Student: The target is the Bacterial Pleckstrin homology domain-containing protein from Sulfolobaceae.

Target sequence: MVQICIKGDNLIIKLKGFEKVVALKGSLKIPFNCVGRVAYVKDLDDTEKEQIYPKMRLGGLSIGEILYGGFTTSLGLAFFATKKLERSIVIYIKCSFPYKIVVIEVSDSETLSELEKKLKNSDSSD

Starting minibinder: DEEEEEEINIANLIEVAFNSKKLKKLMEEFDKLENIDFKEAFKFLKKLVRKRRKKNGGKKFLSIKDNIEILDEFFKKVIEENKKKQ

The predicted pose of the binder on its target:
Amino acid sequence: MVQICIKGDNLIIKLKGFEKVVALKGSLKIPFNCVGRVAYVKDLDDTEKEQIYPKMRLGGLSIGEILYGGFTTSLGLAFFATKKLERSIVIYIKCSFPYKIVVIEVSDSETLSELEKKLKNSDSSD
Amino acid sequence: DEEEEEEINIANLIEVAFNSKKLKKLMEEFDKLENIDFKEAFKFLKKLVRKRRKKNGGKKFLSIKDNIEILDEFFKKVIEENKKKQ
Repeated sequence: MVQICIKGDNLIIKLKGFEKVVALKGSLKIPFNCVGRVAYVKDLDDTEKEQIYPKMRLGGLSIGEILYGGFTTSLGLAFFATKKLERSIVIYIKCSFPYKIVVIEVSDSETLSELEKKLKNSDSSD
Repeated sequence: DEEEEEEINIANLIEVAFNSKKLKKLMEEFDKLENIDFKEAFKFLKKLVRKRRKKNGGKKFLSIKDNIEILDEFFKKVIEENKKKQ
């Protein structure tokens, strides 16, 4: 499972122990103003699911539903850290950053709730 | 085919690592390490899986006991090598 936390002006995504090895990466540091939409993969429509579906593995592990590492998608370069897409969130990146999307399975529902709350407060829509 | 089997065995280690109380302390110590060469660590992990499969007569899947022993050896070795660089 992946931990997320908000530290200053950044969203920090930390992989733990063994996941770091298979993903070939220990963490991501994303400026919070670059974080666009955050959604549960299970709530995406068929077109949106196709857009985030991994196509080519660039490095890491890909077997069945288990995805760790860098992949291409129709939206561009993506980082995956998940054992099942239906349990994942997708984070869309709206700046120039190595990845266009990040698809992760988070273990901490309280931190996820905090993220959703901060995105709502920074967005006038709700 | 053998490459797919190897990746399946590696994926099974993810589940074992998350569920093993025996490995918790080693993983906490591993998480404190800096400057880990993840490519080399992954290569080493693959070698451990191959060695254990060969010892078991080339069976497709390793037991939970085998997976715990692989992870124990993996974490101890990486921690030990990292300390030598200090």

All structures and binding outcomes here are computed predictions, not measurements.

What does Ala17Thr do in the binder's first helix?

Tutor: Predicted binding is essentially unchanged, so alanine stays. The larger threonine rests against target Phe18, which alanine only grazes, and binder Ala11 reaches target Ile66, without evident benefit.

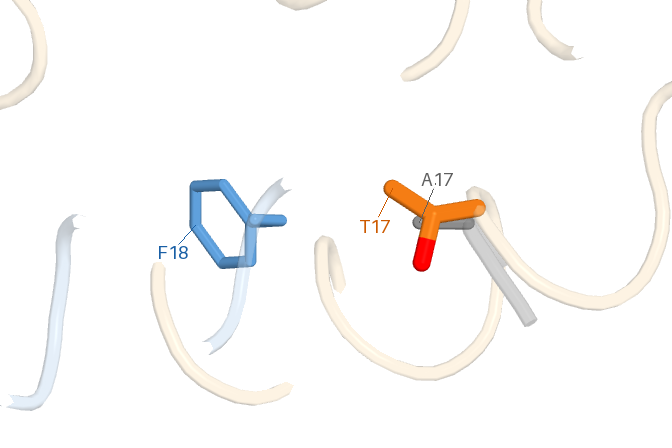
Ala17Thr beside target Phe18, with the old side chain gray, the new one orange and the target blue. Here and below, any dashes link polar atoms that lie close in one sampled model; only those that persist from model to model count as bonds in the text.

Student: And Phe30His, in helix 2?

Tutor: It performs about the same in silico and is not kept. Phenylalanine lies against target Gly17, Lys20 and Val21, while the smaller, more polar histidine only brushes them. A new contact between binder Glu7 and target Ile63 may compensate.

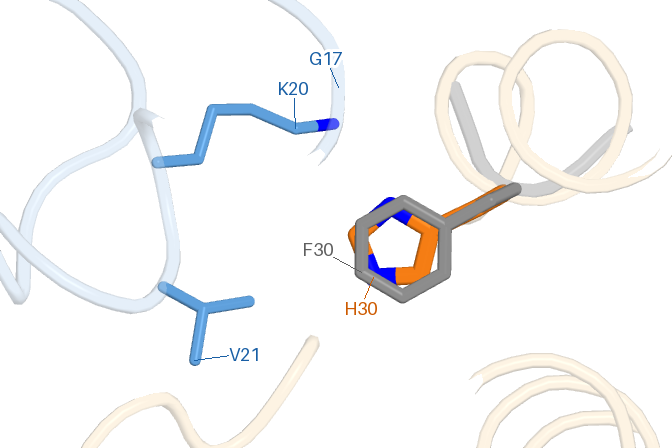
Phe30His with target Gly17, Lys20 and Val21.

Student: What about Ile10Tyr in helix 1?

Tutor: This replacement is predicted to impair binding. Isoleucine skims target Phe18, Val22 and Leu61. Tyrosine may be too bulky there, but the variant cannot be placed reliably, so that is a guess.

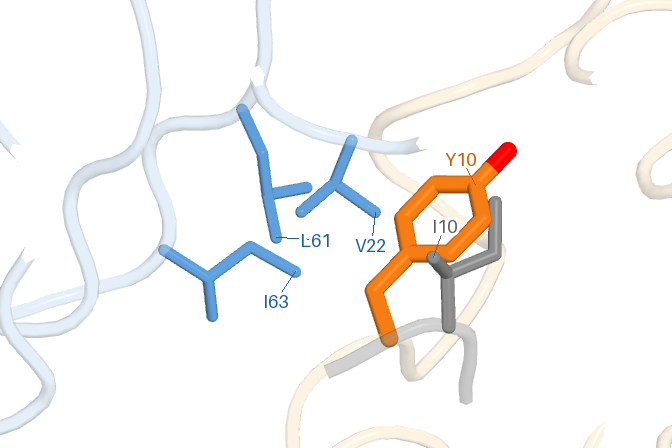
Ile10Tyr with target Val22, Leu61 and Ile63.

Student: How does Asp31Phe fare in helix 2?

Tutor: Predicted binding is reduced. Aspartate forms a salt bridge with target Lys20 and a hydrogen bond to the backbone of target Gly17. The variant's position is uncertain, but a phenylalanine side chain can supply neither interaction.

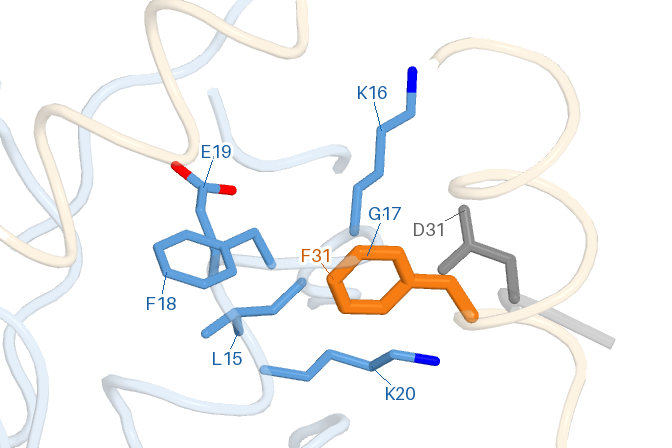
Asp31Phe overlaid on the earlier design's pose, with target residues Leu15 through Lys20.

Student: What happens with Phe42Tyr in helix 3?

Tutor: It is predicted to improve binding, giving a new best design so far. The ring stays against target Val21 and Leu24 and trades Gly60 for Val22, while binder Phe38 loses target Val21. Tyrosine adds a hydroxyl and may sit better on this hydrophobic patch, though no new hydrogen bond appears.

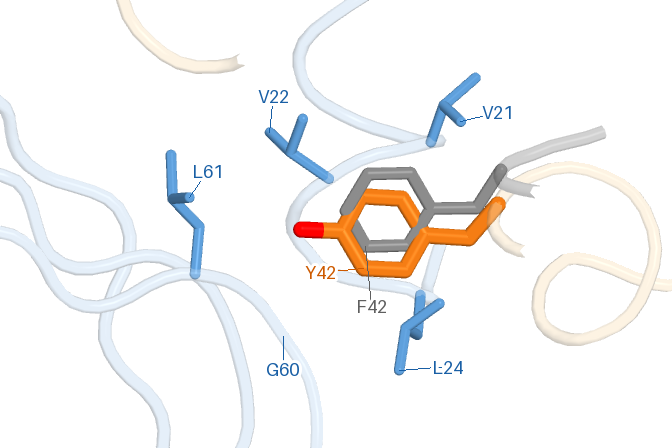
Phe42Tyr with target Val21, Val22, Leu24, Gly60 and Leu61.

Student: With Tyr42 carried forward, what does Asp31Gly do?

Tutor: It is expected to reduce affinity. Glycine's backbone hydrogen-bonds to target Lys20, but the salt bridge and the contacts with target Lys16 and Gly17 disappear, which probably explains the decline. Among other shifts, binder Tyr42 loses target Val21 and Val22.

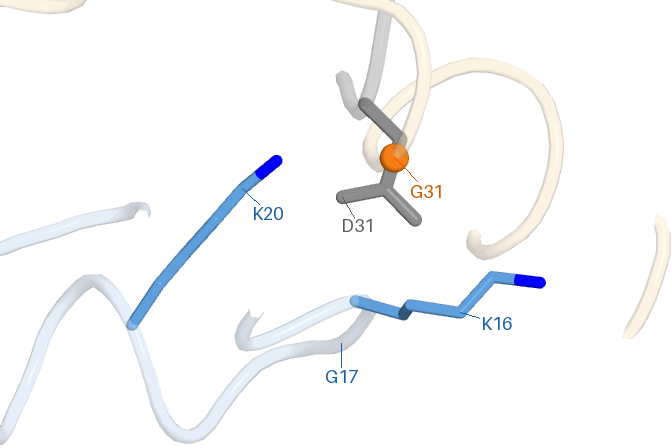
Asp31Gly with target Lys16, Gly17 and Lys20.

Student: The next step pairs Phe38Gln in helix 3 with Leu71Asn in helix 4. What follows?

Tutor: Predicted binding is sharply reduced, and no dependable arrangement emerges. Binder Phe38 normally covers target Lys20, Leu24, Lys25 and Gly26, while binder Leu71 meets target Phe18. Polar amides probably substitute poorly for these hydrophobic side chains, but their effects cannot be separated.

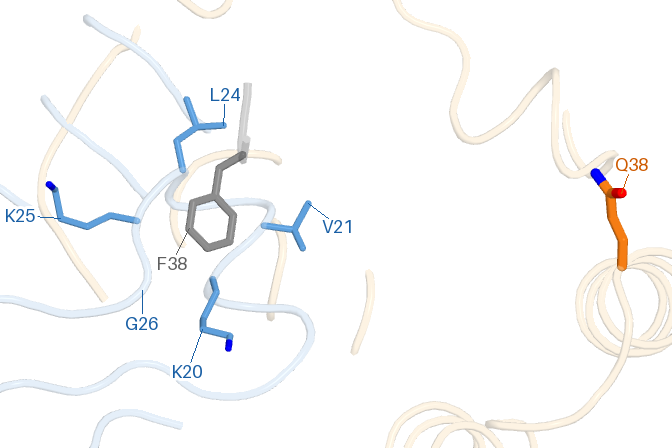
Phe38Gln overlaid on the earlier design's pose, with target Lys20, Val21, Leu24, Lys25 and Gly26.

Student: And Glu15Tyr in helix 1?

Tutor: Predicted binding is about the same, so glutamate stays. Its salt bridge with target Lys83 gives way to tyrosine lying against target Lys83 and Ile66, apparently an even exchange.

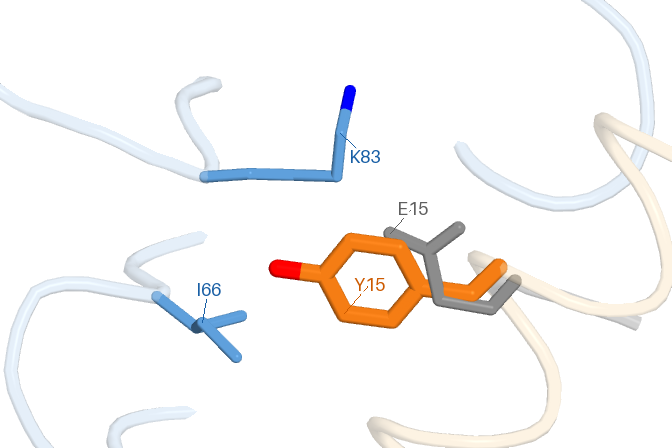
Glu15Tyr with target Ile66 and Lys83.

Student: What about Asp31Gln?

Tutor: It underperforms in silico. Glutamine keeps the contact with target Lys16 and the hydrogen bond to Gly17, but a backbone hydrogen bond replaces the salt bridge to Lys20. Binder Tyr42 again loses target Val21 and Val22. Phenylalanine, glycine and glutamine all lack aspartate's negative charge, suggesting that it matters.

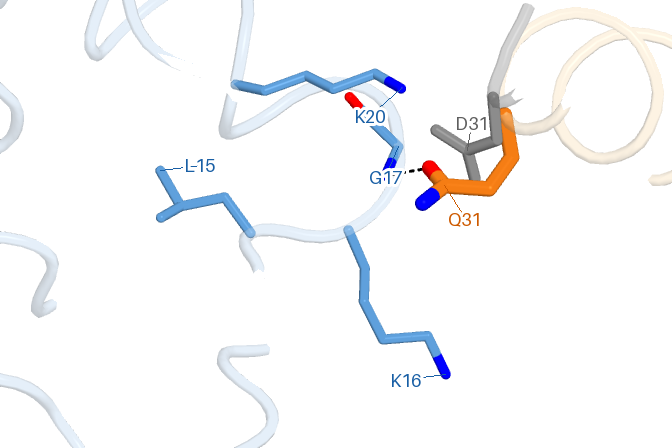
Asp31Gln with target Leu15, Lys16, Gly17 and Lys20.

Student: How does Ile14Thr do in helix 1?

Tutor: It is predicted to diminish binding. The smaller, polar threonine keeps target Phe18 but exchanges Tyr68 for Leu61, and the binder's own Phe18 takes up target Tyr68. Binder Glu7, Ile8 and Glu15 lose their respective interactions with target Leu61, Ile63 and Lys83, so isoleucine may help seat the whole helix.

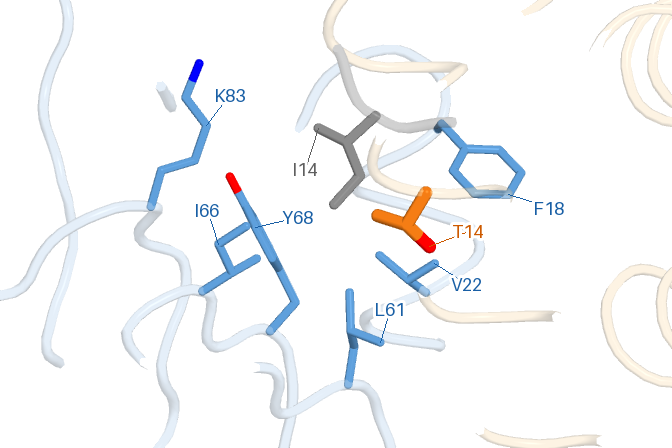
Ile14Thr with target Phe18, Val22, Leu61, Ile66, Tyr68 and Lys83.

Student: What about Glu4Leu with Glu7Trp, earlier in that helix?

Tutor: The pair is predicted to impair binding severely. Binder Glu4 normally touches target Ile63, while Glu7 meets target Leu61 and forms a salt bridge with Arg57. Losing that charge pair may contribute, but the variant's placement is too uncertain to tell.

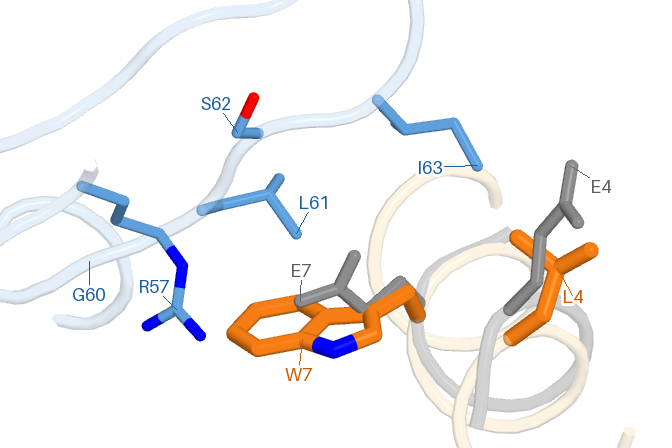
Glu4Leu and Glu7Trp with target Arg57 and Gly60 through Ile63.

Student: And Phe75Gly in helix 4?

Tutor: Predicted binding is improved, and this becomes the best design so far. Phenylalanine touches target Phe18, whereas glycine has no lasting target contact. Binder Leu13, Ile14 and Leu45 also lose that ring, while binder Phe30 gains it, and binder Ile14 and Phe38 reach target Val22 and Val21, respectively. The interface rearranges, but the contacts do not clearly explain the gain.

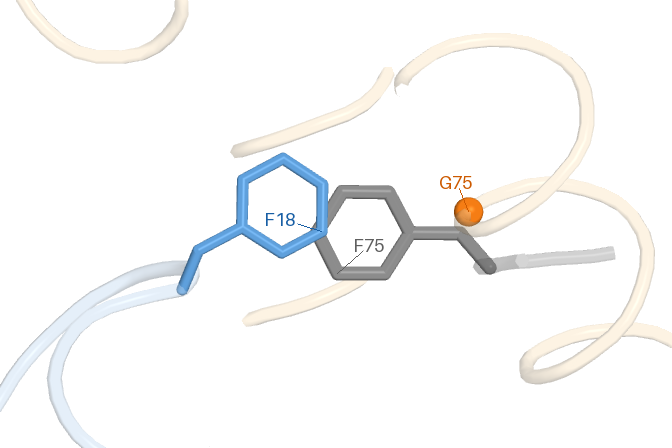
Phe75Gly with target Phe18.

Student: With Gly75 in the binder, how do Glu4Leu and Glu7Trp fare?

Tutor: Together they are expected to reduce affinity. Leucine settles against target Ile63, tryptophan lies along target Arg57 and Leu61, and binder Tyr42 hydrogen-bonds to the backbone of target Gly60. These gains may not repay the lost Arg57 salt bridge, although neither replacement is tested alone.

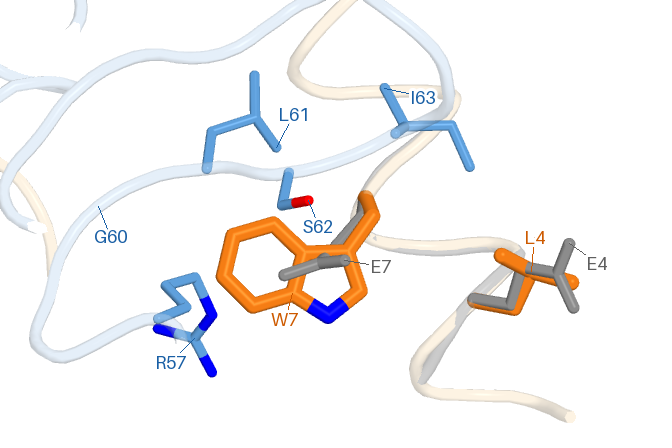
Glu4Leu and Glu7Trp beside target Arg57 and Gly60 through Ile63.

Student: What comes of binder Phe18Glu in helix 1 with Leu45Ala in helix 3?

Tutor: This step is predicted to boost binding greatly, and both replacements are carried forward. Binder Phe18 only grazes target Met1 and Lys83, whereas glutamate forms a salt bridge with Lys83, despite the like charge of target Glu19 nearby. Alanine meets target Phe18, where leucine has no stable contact. That target ring also gains binder Leu13 and loses binder Ala17 and Phe30. Charge pairing and a closer fit may both help, but neither replacement can take sole credit.

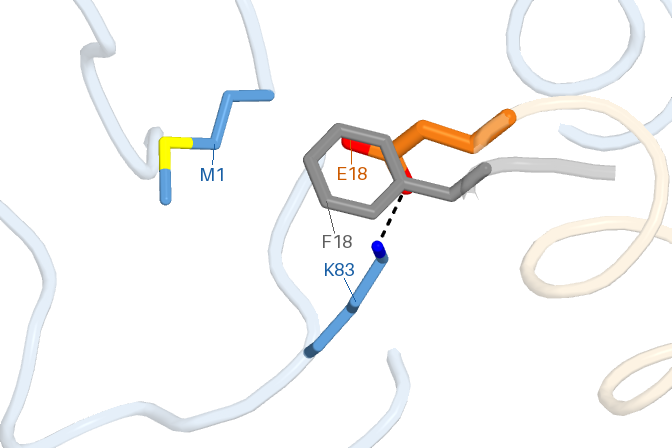
Binder Phe18Glu with target Met1 and Lys83.

Student: What does Met27Ser do in helix 2?

Tutor: Predicted binding is effectively unchanged, so it is not adopted. Methionine has no persistent target contact, and serine only brushes target Gly17. Binder Ile14 gains target Phe18 and binder Ala41 gains target Val21, to no clear advantage.

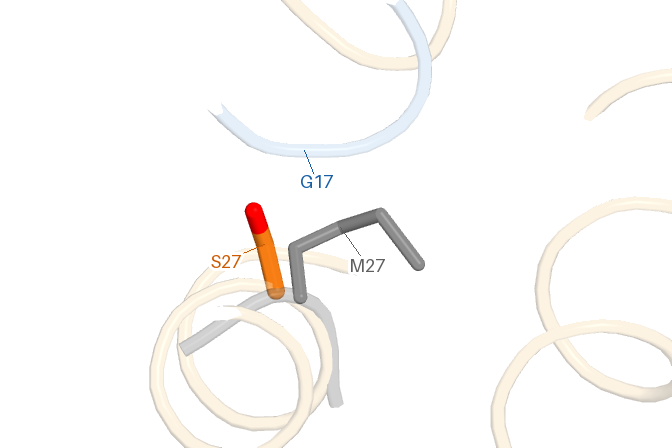
Met27Ser with target Gly17.

Student: And Met27Ser combined with Ile8Lys in helix 1?

Tutor: The pair roughly matches the best design so far in silico and is not kept. Serine and the gains at binder Ile14 and Ala41 look as before. Lysine gives up isoleucine's hydrophobic contact with target Ile63, which seems dispensable in this setting.

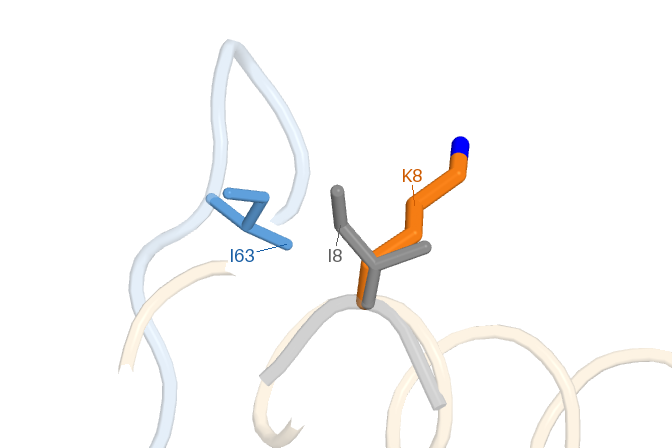
Ile8Lys with target Ile63.

Student: How about Glu7Arg with Tyr42Thr?

Tutor: Predicted binding is greatly reduced. Arginine still touches target Leu61 but puts a positive charge beside Arg57 in place of the salt bridge. Threonine hydrogen-bonds to the backbone of target Val21 but lacks the ring that covers Val21, Val22, Leu24 and Gly60. Repulsion, lost hydrophobic contact or both could be responsible.

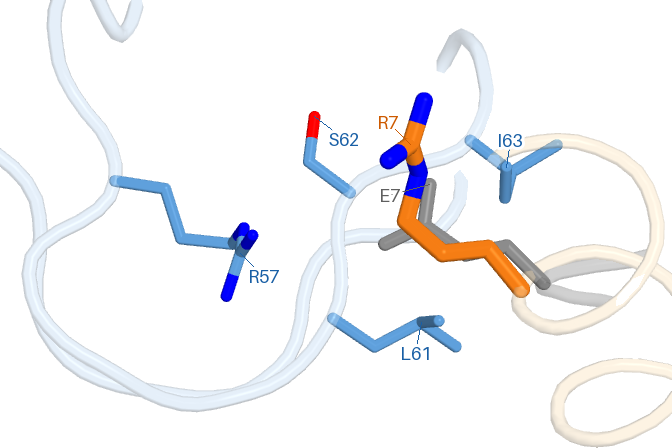
Glu7Arg with target Arg57, Leu61, Ser62 and Ile63.

Student: What does Asp31Pro do?

Tutor: It underperforms badly in silico, with no trustworthy placement on the target. Proline cannot reproduce aspartate's bonds to target Gly17 and Lys20, and it may also distort helix 2.

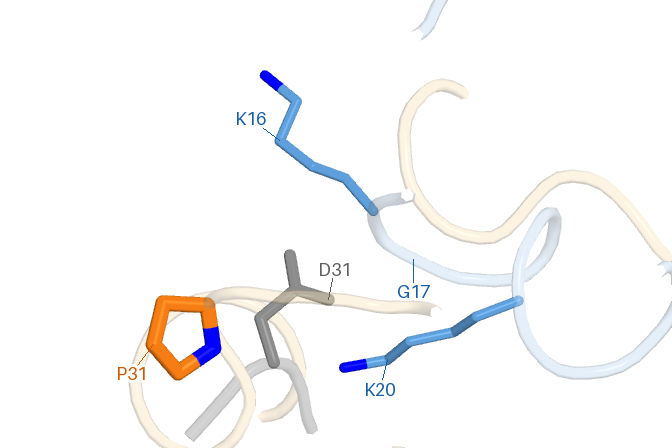
Asp31Pro overlaid on the earlier design's pose, with target Lys16, Gly17 and Lys20.

Student: Which design comes out best overall?

Tutor: The one carrying Phe18Glu, Phe42Tyr, Leu45Ala and Phe75Gly. Its predicted binding is far better than the starting design's, and its interface is modelled with confidence.

Final sequence: DEEEEEEINIANLIEVAENSKKLKKLMEEFDKLENIDFKEAYKFAKKLVRKRRKKNGGKKFLSIKDNIEILDEFGKKVIEENKKKQ

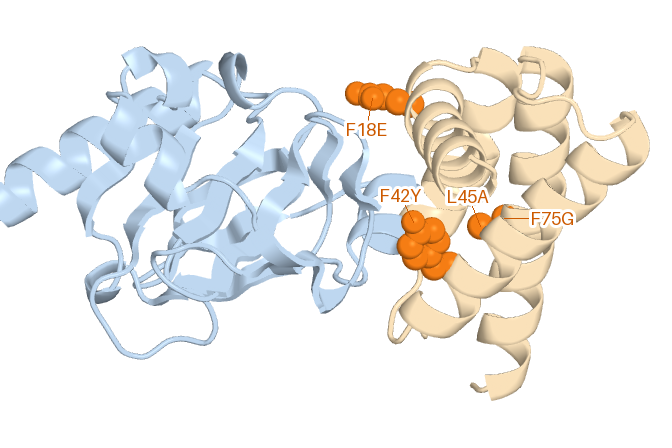
The final complex, with the target pale blue, the binder pale orange and side chains that differ from the start as orange spheres.

Student: So what does this target want from a binder?

Tutor: The predictions favor hydrophobic cover for the target's Phe18, Val21, Val22 and Leu24. The binder supplies it through aromatic Phe38, Tyr42 and Phe74, together with Leu13, Ile14 and Leu71. Binder Phe30 joins in but tolerates histidine. Bigger is not always better near target Phe18, since the favored binder has glycine at 75 and alanine at 45.

Around that patch, they favor acidic side chains facing the target's positive charges: binder Asp31 with target Lys20, binder Glu3 and Glu7 with target Arg57, and binder Glu15 and Glu18 with target Lys83. Asp31 has the clearest support, because every replacement tried there reduces predicted binding, whereas position 15 also accepts tyrosine.

In the binder, they argue against losing Asp31 and against tyrosine at 10 or threonine at 14. With the caution that these changes come only in pairs, they also disfavor removing or reversing the charge at 7 and putting smaller polar side chains at 38, 42 or 71.